The target is a DUF47 family protein from the Asgard group.

Target sequence: MSSDHISRQEMKALDILQDHLRQVLASIKELRGLVDDWFDGKSKNIEAHIEQLEKIENQADTIKWKILDELSGADTMLHREDFMRLVITIDEIVDYAEGTGHRVAFLSRWQPDQESISFIREMMDALFKMMMTLRESIFVLTQNSENSMNIAREIYDLERNIDKLHRNMTNHIYSIEIDHKTLSLALGFIDHLEDMADIGEKVTDAIRIIAVARKGSF

Starting binder, 64 residues: MTLTEEEAREIARRLIRESFEERGLTGEEAEEALERNIATVIDDIREKIRLNGSITLQNVLSFI

Here is the predicted structure of the unmutated complex.
């Protein structure tokens, strides 16, 4: 393990990254709450959820800049640029969660059938599991890069599962009686869920780049 | 390596409180932040168990 190569600035940046990841998880939890209220017909709560998503995005953006500031000052840190890319890619998830919430505002007059609800809930559960797995992988990244890669491998399986759910939901929406405007909005919504999974996969690629490079330093 | 939910919650409460004490965070605002942080991590523990069927100490540490 190469923990003795971590500077004080590097350690601080990694601690702040955990704060940022807390915001990522908070955004997915808030989005799930928004979606649940949509399904339960509590459409009056949706605007409050969107406001909270905006607040989380603003907080995440602030934390991102703190991390980037710390990394810019970590002159001796190996793979500093790779960590900067990791942080920037992770932050996109929060942006997408907020954007997904805004889409529900347009879609909330549609009361989905139970099969649609099931697909969307499964996608949301898989997304949340993916984000927890990303956090766990990053937590150990600089201490045990092999363990970090092993944890992150699950994310590829989760992305394939979400991709399958997305295709099944798409087929389902085309099979039910639904007006074209609602169809278009529903497809856009599930596309955003799948896009967040794609970002999670990009984060995993960034983790692997860092992990491989640190393994080679031994 | 796996923990019961009760064990995971107790470890989280203790470590978060210890972290606040080590940073010298005291007062009403600090106690409110402490309670929010604990509640967030407890929710993460519950969700990890619901989604994965189990939780480890490493999982709990990554939430803190």

The structures here, and the effect of each sequence change, were inferred by computation from how a structure prediction model judged the interface; nothing was measured.

## Mutant 1: positions 51 and 64

The first mutant put valine in place of Leu51, on helix 2, and threonine in place of Ile64, the binder's last residue. The pair is predicted to be severely damaging, so the starting design stayed the best design so far. Leu51 had packed against the target's Asp125, Phe128, Lys129 and Met132, while the backbone of Ile64 hydrogen-bonded to the target's Arg22. In the mutant, neither residue was placed reliably. Valine's smaller side chain may fill the Leu51 site less well, but the two mutations cannot be separated.

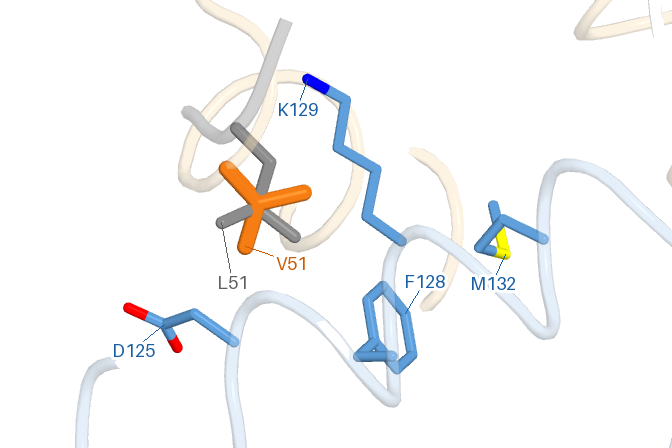
Valine in place of Leu51, with the old side chain in gray, the new one in orange and the target's Asp125, Phe128, Lys129 and Met132 in blue. Dashes in these pictures mark polar contacts in a single prediction; the text counts only contacts that most of the models share.

## Mutant 2: positions 52 and 59

Next came phenylalanine in place of Asn52, on helix 2, and glutamine in place of Asn59, on helix 3. This was a better predicted binder and became the best design so far. Asn52 had made only faint contact with the target, whereas Phe52 packed on Lys129 and Met132. Gln59 kept the hydrogen bond to the target's Glu136 and added packing there. A broad aromatic ring probably suits the Met132 surface, though Gln59 may share the credit.

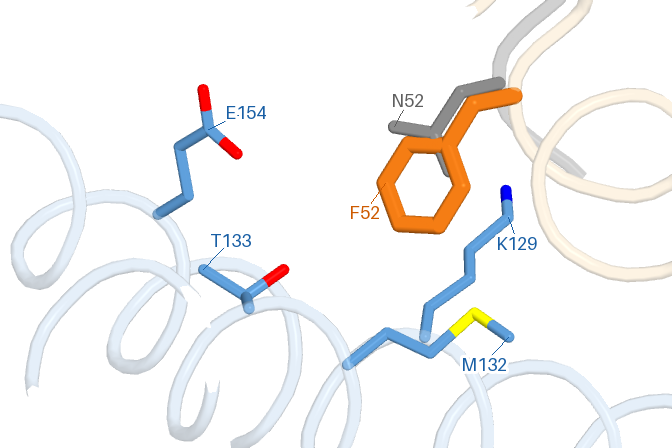
Phenylalanine in place of Asn52, near the target's Lys129, Met132, Thr133 and Glu154.

## Mutant 3: positions 48 and 61

Here alanine took the place of Lys48, on helix 2, and glutamate the place of Leu61, on helix 3. The modelled interaction got stronger, and both mutations were carried forward. Lys48 had packed on the target's Met132, which Ala48 hardly reached. Glu61 still packed on Phe139, as Leu61 had. Elsewhere, the binder's Asp44 gained packing on Met132, while Gln59 lost its contacts with Glu136. This mixed exchange doesn't explain the gain.

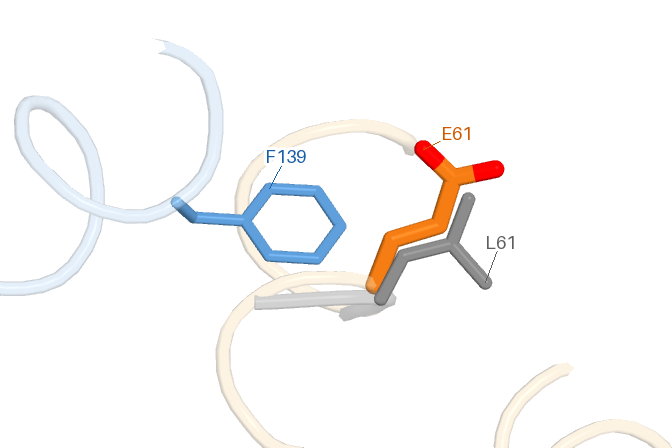
Glutamate in place of Leu61, beside the target's Phe139.

## Mutant 4: positions 52 and 64

This mutant returned asparagine in place of Phe52 and put glutamine in place of Ile64. It was a poorer predicted binder, and the best design so far was kept. Asn52 hydrogen-bonded to the target's Lys129 but gave up the packing on Lys129 and Met132. The backbone of residue 64 held its bond to Arg22 with either side chain. Losing the aromatic surface is the likelier cause, though not a proven one.

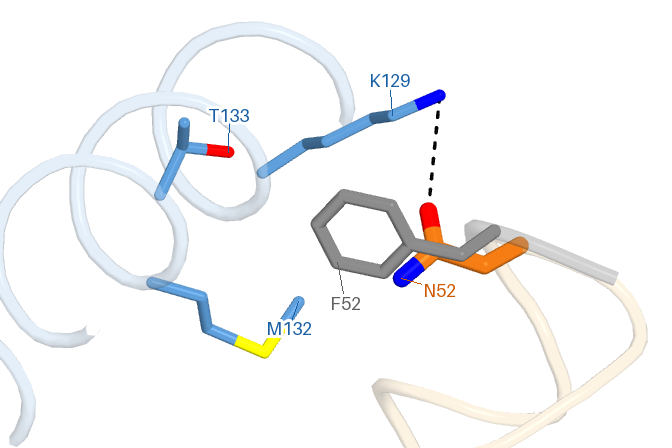
Asparagine in place of Phe52, near the target's Lys129, Met132 and Thr133.

## Mutant 5: positions 44 and 47

Two acidic residues on helix 2 changed together: glutamine in place of Asp44 and tyrosine in place of Glu47. The pair is predicted to be severely damaging and was dropped. Asp44 had formed salt bridges with the target's Lys29 and Arg135, and Glu47 one with Arg32 while packing on Phe128. Neither new residue was placed with confidence. Removing two negative charges from a basic patch is a plausible reason.

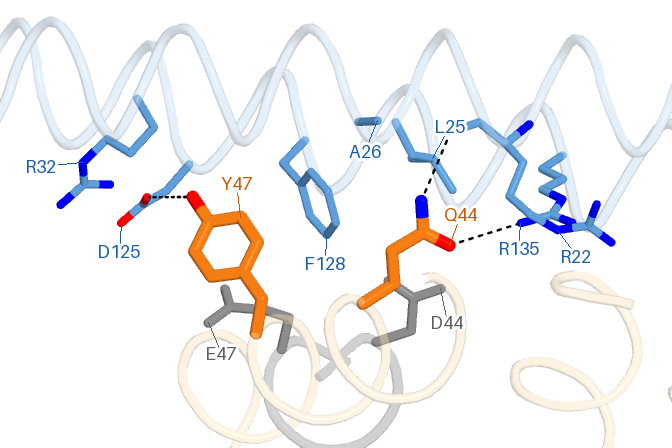
Tyrosine in place of Glu47 and glutamine in place of Asp44, near the target's Arg22, Leu25, Ala26, Arg32, Asp125, Phe128 and Arg135.

## Mutant 6: positions 44 and 63

Asparagine went in place of Asp44, and leucine in place of Phe63, near the end of helix 3. The pair is predicted to be tolerated, with essentially no change, so the best design so far stood. Asn44 swapped the salt bridges for a hydrogen bond to the target's Lys29 and kept its packing on Met132. Leu63 touched Met132 and Arg135 more lightly than Phe63 had. Asparagine's polarity may partly make up for the lost charge.

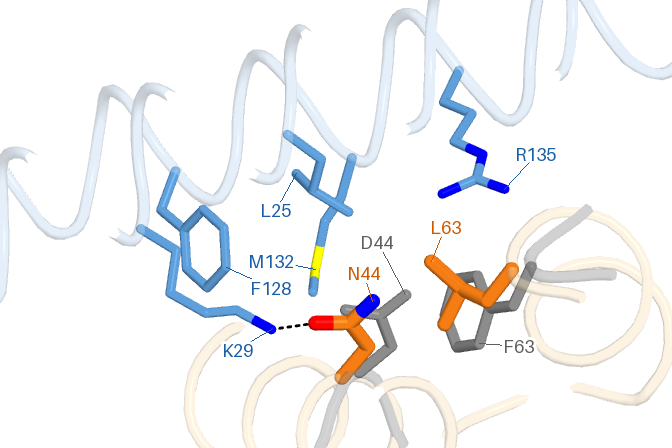
Asparagine in place of Asp44 and leucine in place of Phe63, near the target's Leu25, Lys29, Phe128, Met132 and Arg135.

## Mutant 7: positions 52 and 62

Leucine replaced Phe52, and phenylalanine replaced Ser62, on helix 3. The modelled interaction became far weaker, and neither mutation was kept. Leu52 packed only on the target's Lys129, losing Met132. Phe62 actually gained contacts, packing on Arg135, Glu136 and Phe139 where Ser62 had packed on Phe139 alone. Yet the binder's Asp43 and Asp44 lost salt bridges with Lys29 and Arg135 respectively. The bulky ring at 62 may have disturbed the fit, but Leu52 may be just as responsible.

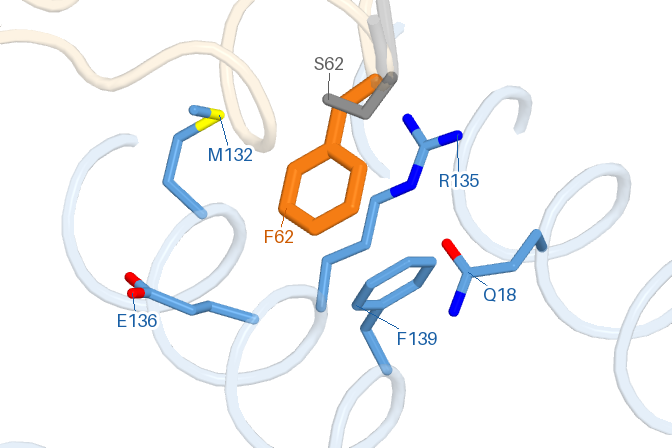
Phenylalanine in place of Ser62, with the old binder laid onto the new pose, near the target's Gln18, Met132, Arg135, Glu136 and Phe139.

## Mutant 8: positions 52 and 64

Leucine again took the place of Phe52, this time with valine in place of Ile64. This too was a much poorer predicted binder, and the best design so far didn't change. Leu52 still packed on the target's Lys129 and Met132, and the backbone of Val64 still bonded to Arg22. Farther off, the binder's Glu47 lost its salt bridge with Arg32. The contacts at the two mutated positions don't account for so large a drop.

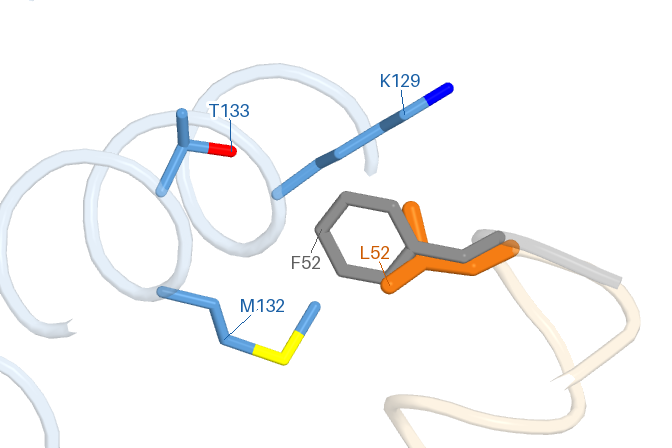
Leucine in place of Phe52, near the target's Lys129, Met132 and Thr133.

## Mutant 9: positions 52 and 58

Asparagine in place of Phe52 was paired with isoleucine in place of Gln58, on helix 3. The mutant is predicted to be damaging and was set aside. Asn52 again traded packing for a hydrogen bond to the target's Lys129. Gln58 had hydrogen-bonded to Glu136 and Asn147 and packed on Val140; Ile58 only packed on Glu136. An oily side chain cannot replace those hydrogen bonds, which may explain part of the loss.

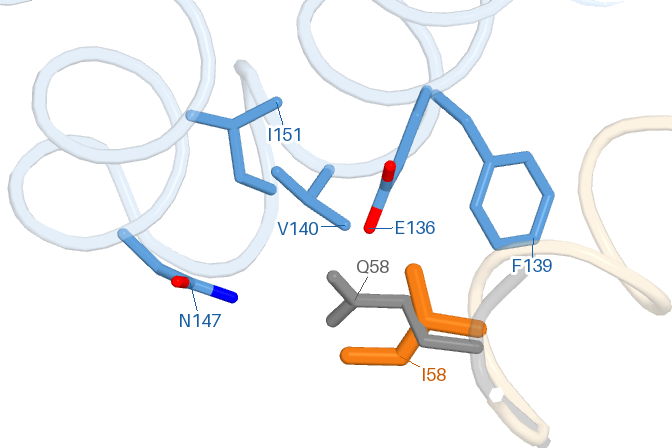
Isoleucine in place of Gln58, near the target's Glu136, Phe139, Val140, Asn147 and Ile151.

## Mutant 10: positions 56 and 58

Now asparagine replaced Thr56, in a loop, and glutamate replaced Gln58. The modelled interaction got weaker, so the best design so far held its place. Residue 56 made only slight contact with the target's Glu136 before and after. Glu58 kept the hydrogen bond to Asn147 and the packing on Val140, but its negative charge now sat close to that of Glu136. Repulsion between them is a reasonable suspect.

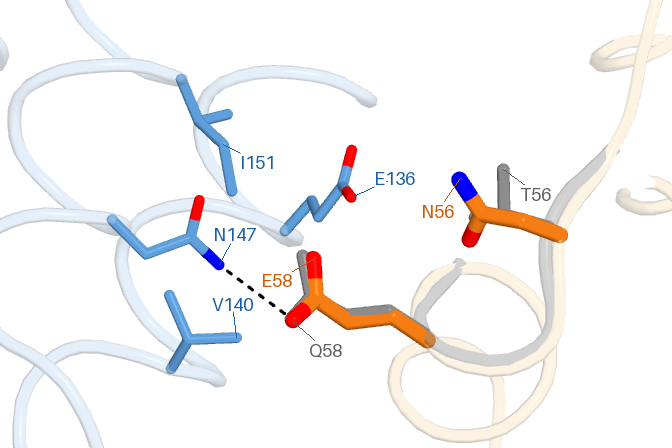
Glutamate in place of Gln58 and asparagine in place of Thr56, near the target's Glu136, Val140, Asn147 and Ile151.

## Mutant 11: positions 44 and 51

This mutant carried glutamate in place of Asp44 and tyrosine in place of Leu51. It is predicted to be severely damaging, and was not carried forward. Glu44 kept the salt bridge with the target's Arg135 but lost the one with Lys29. Tyr51 gained hydrogen bonds to Arg32 and Asp125, and still packed on Asp125 and Phe128. Tyrosine may simply be too large for leucine's site, despite its new bonds.

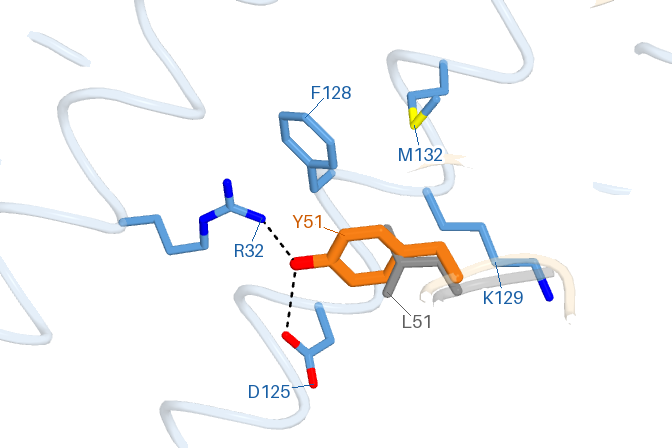
Tyrosine in place of Leu51, near the target's Arg32, Asp125, Phe128, Lys129 and Met132.

## Mutant 12: positions 47 and 51

Leucine replaced Glu47 while glutamine replaced Leu51. The result was a poorer predicted binder, and both mutations were dropped. Leu47 packed on the target's Phe128 and Met132 but could not keep the salt bridge with Arg32. Gln51 held on to Leu51's packing and added a hydrogen bond to Asp125. The missing charge opposite Arg32 may have cost more than the new contacts returned.

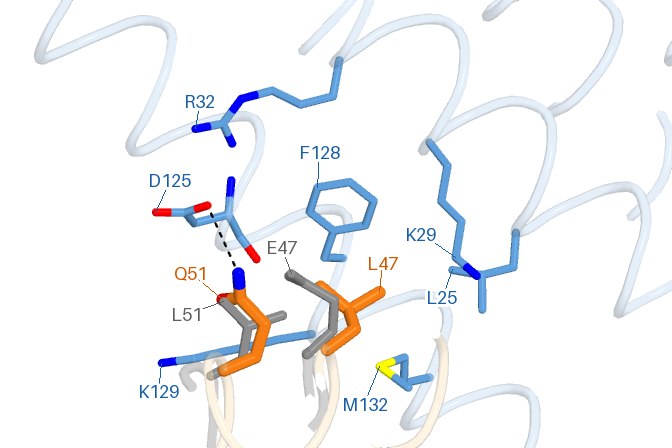
Glutamine in place of Leu51 and leucine in place of Glu47, near the target's Leu25, Lys29, Arg32, Asp125, Phe128, Lys129 and Met132.

## Mutant 13: positions 47 and 51

The same two positions changed again, with glutamine in place of Glu47 and methionine in place of Leu51. This pair is also predicted to be damaging, leaving the best design so far untouched. Met51 reproduced every contact Leu51 had made. Gln47 still packed on the target's Phe128 but, being uncharged, lost the salt bridge with Arg32. That loss is the clearer candidate, although methionine's different shape could contribute.

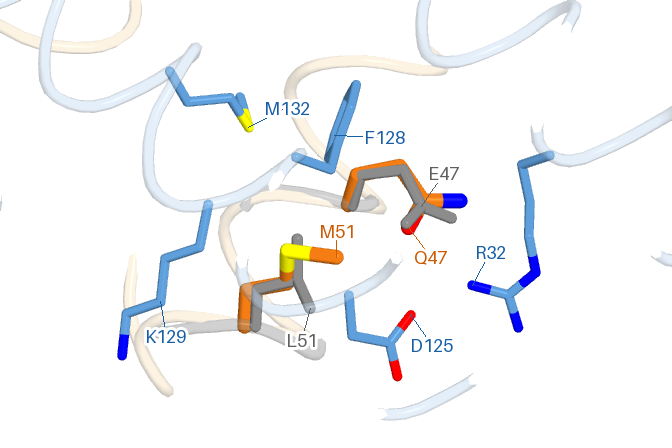
Methionine in place of Leu51 and glutamine in place of Glu47, near the target's Arg32, Asp125, Phe128, Lys129 and Met132.

## Mutant 14: positions 37 and 63

Arginine took the place of Asn37, on helix 2, and leucine the place of Phe63. The pair is predicted to be advantageous, and it became the best design so far. Asn37 had made no steady contact; Arg37 packed on the target's Arg22, despite the like charges. Leu63 kept the packing on Met132 and Arg135, and its backbone hydrogen-bonded to Arg135. Meanwhile, Asp44 and Glu47 lost salt bridges with Arg135 and Arg32. The contacts don't clearly explain the gain.

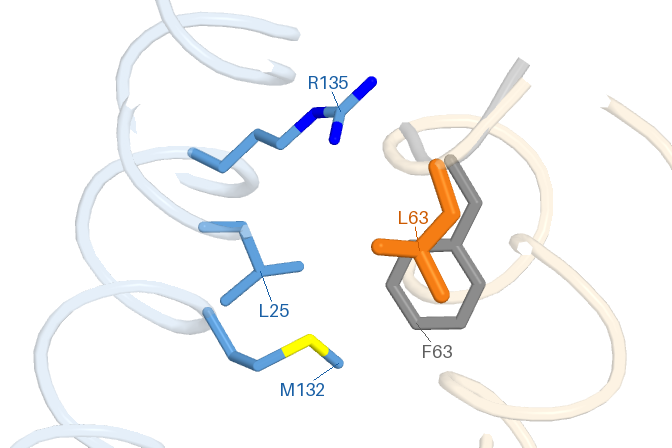
Leucine in place of Phe63, near the target's Leu25, Met132 and Arg135.

## Mutant 15: positions 58 and 59

Isoleucine in place of Gln58 came with glutamate in place of Gln59. The modelled interaction got weaker, and neither mutation was kept. Ile58 lost the hydrogen bonds to the target's Glu136 and Asn147, along with the packing on Val140. Glu59 packed on Glu136, but placed a second negative charge beside it. Lost polarity and added repulsion both fit the result.

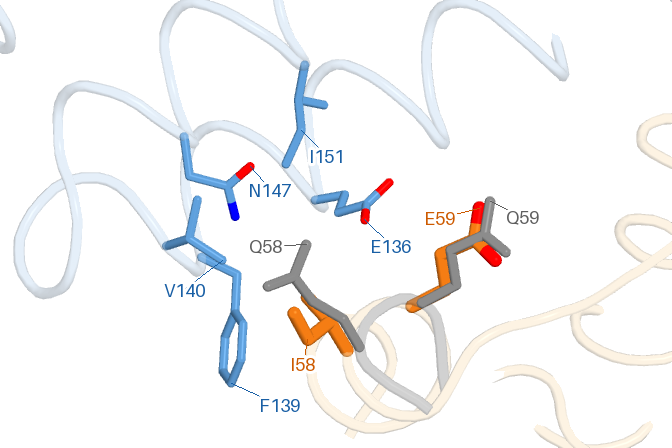
Isoleucine in place of Gln58 and glutamate in place of Gln59, near the target's Glu136, Phe139, Val140, Asn147 and Ile151.

## What this target wants from a binder

The overall best was the fourteenth mutant, a far better predicted binder than the starting design. It carries Arg37, Ala48, Phe52, Gln59, Glu61 and Leu63.

Final binder: MTLTEEEAREIARRLIRESFEERGLTGEEAEEALERRIATVIDDIREAIRLFGSITLQQVESLI

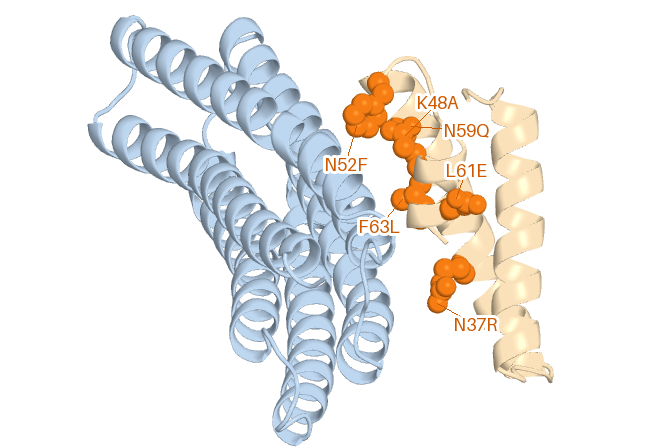
The whole final complex, with the target in pale blue, the binder in pale orange and the side chains that differ from the start as orange spheres.

The predictions favor a helix 2 that sets leucine at 51 and phenylalanine at 52 against the target's Phe128, Lys129 and Met132. Every substitute tried at either position came out worse, always alongside another mutation. Even leucine at 52 fell far short, so oiliness alone doesn't seem to be enough.

Acidic residues at 43, 44 and 47 suit the basic patch around Lys29 and Arg32. The evidence is softer here: asparagine at 44 was tolerated alongside Leu63, and the final model lacks the Glu47 salt bridge with Arg32.

On helix 3, position 58 favors a neutral, polar glutamine that can hydrogen-bond to Glu136 and Asn147. Extra negative charge near Glu136 is best avoided at 58, and probably at 59. A small serine at 62 looks safer than a bulky ring, though that rests on one paired mutant. Leucine at 63 and glutamate at 61 are both compatible with a strong predicted interface. At 64, the useful contact comes from the backbone, so its presence alone says little about which side chain is best.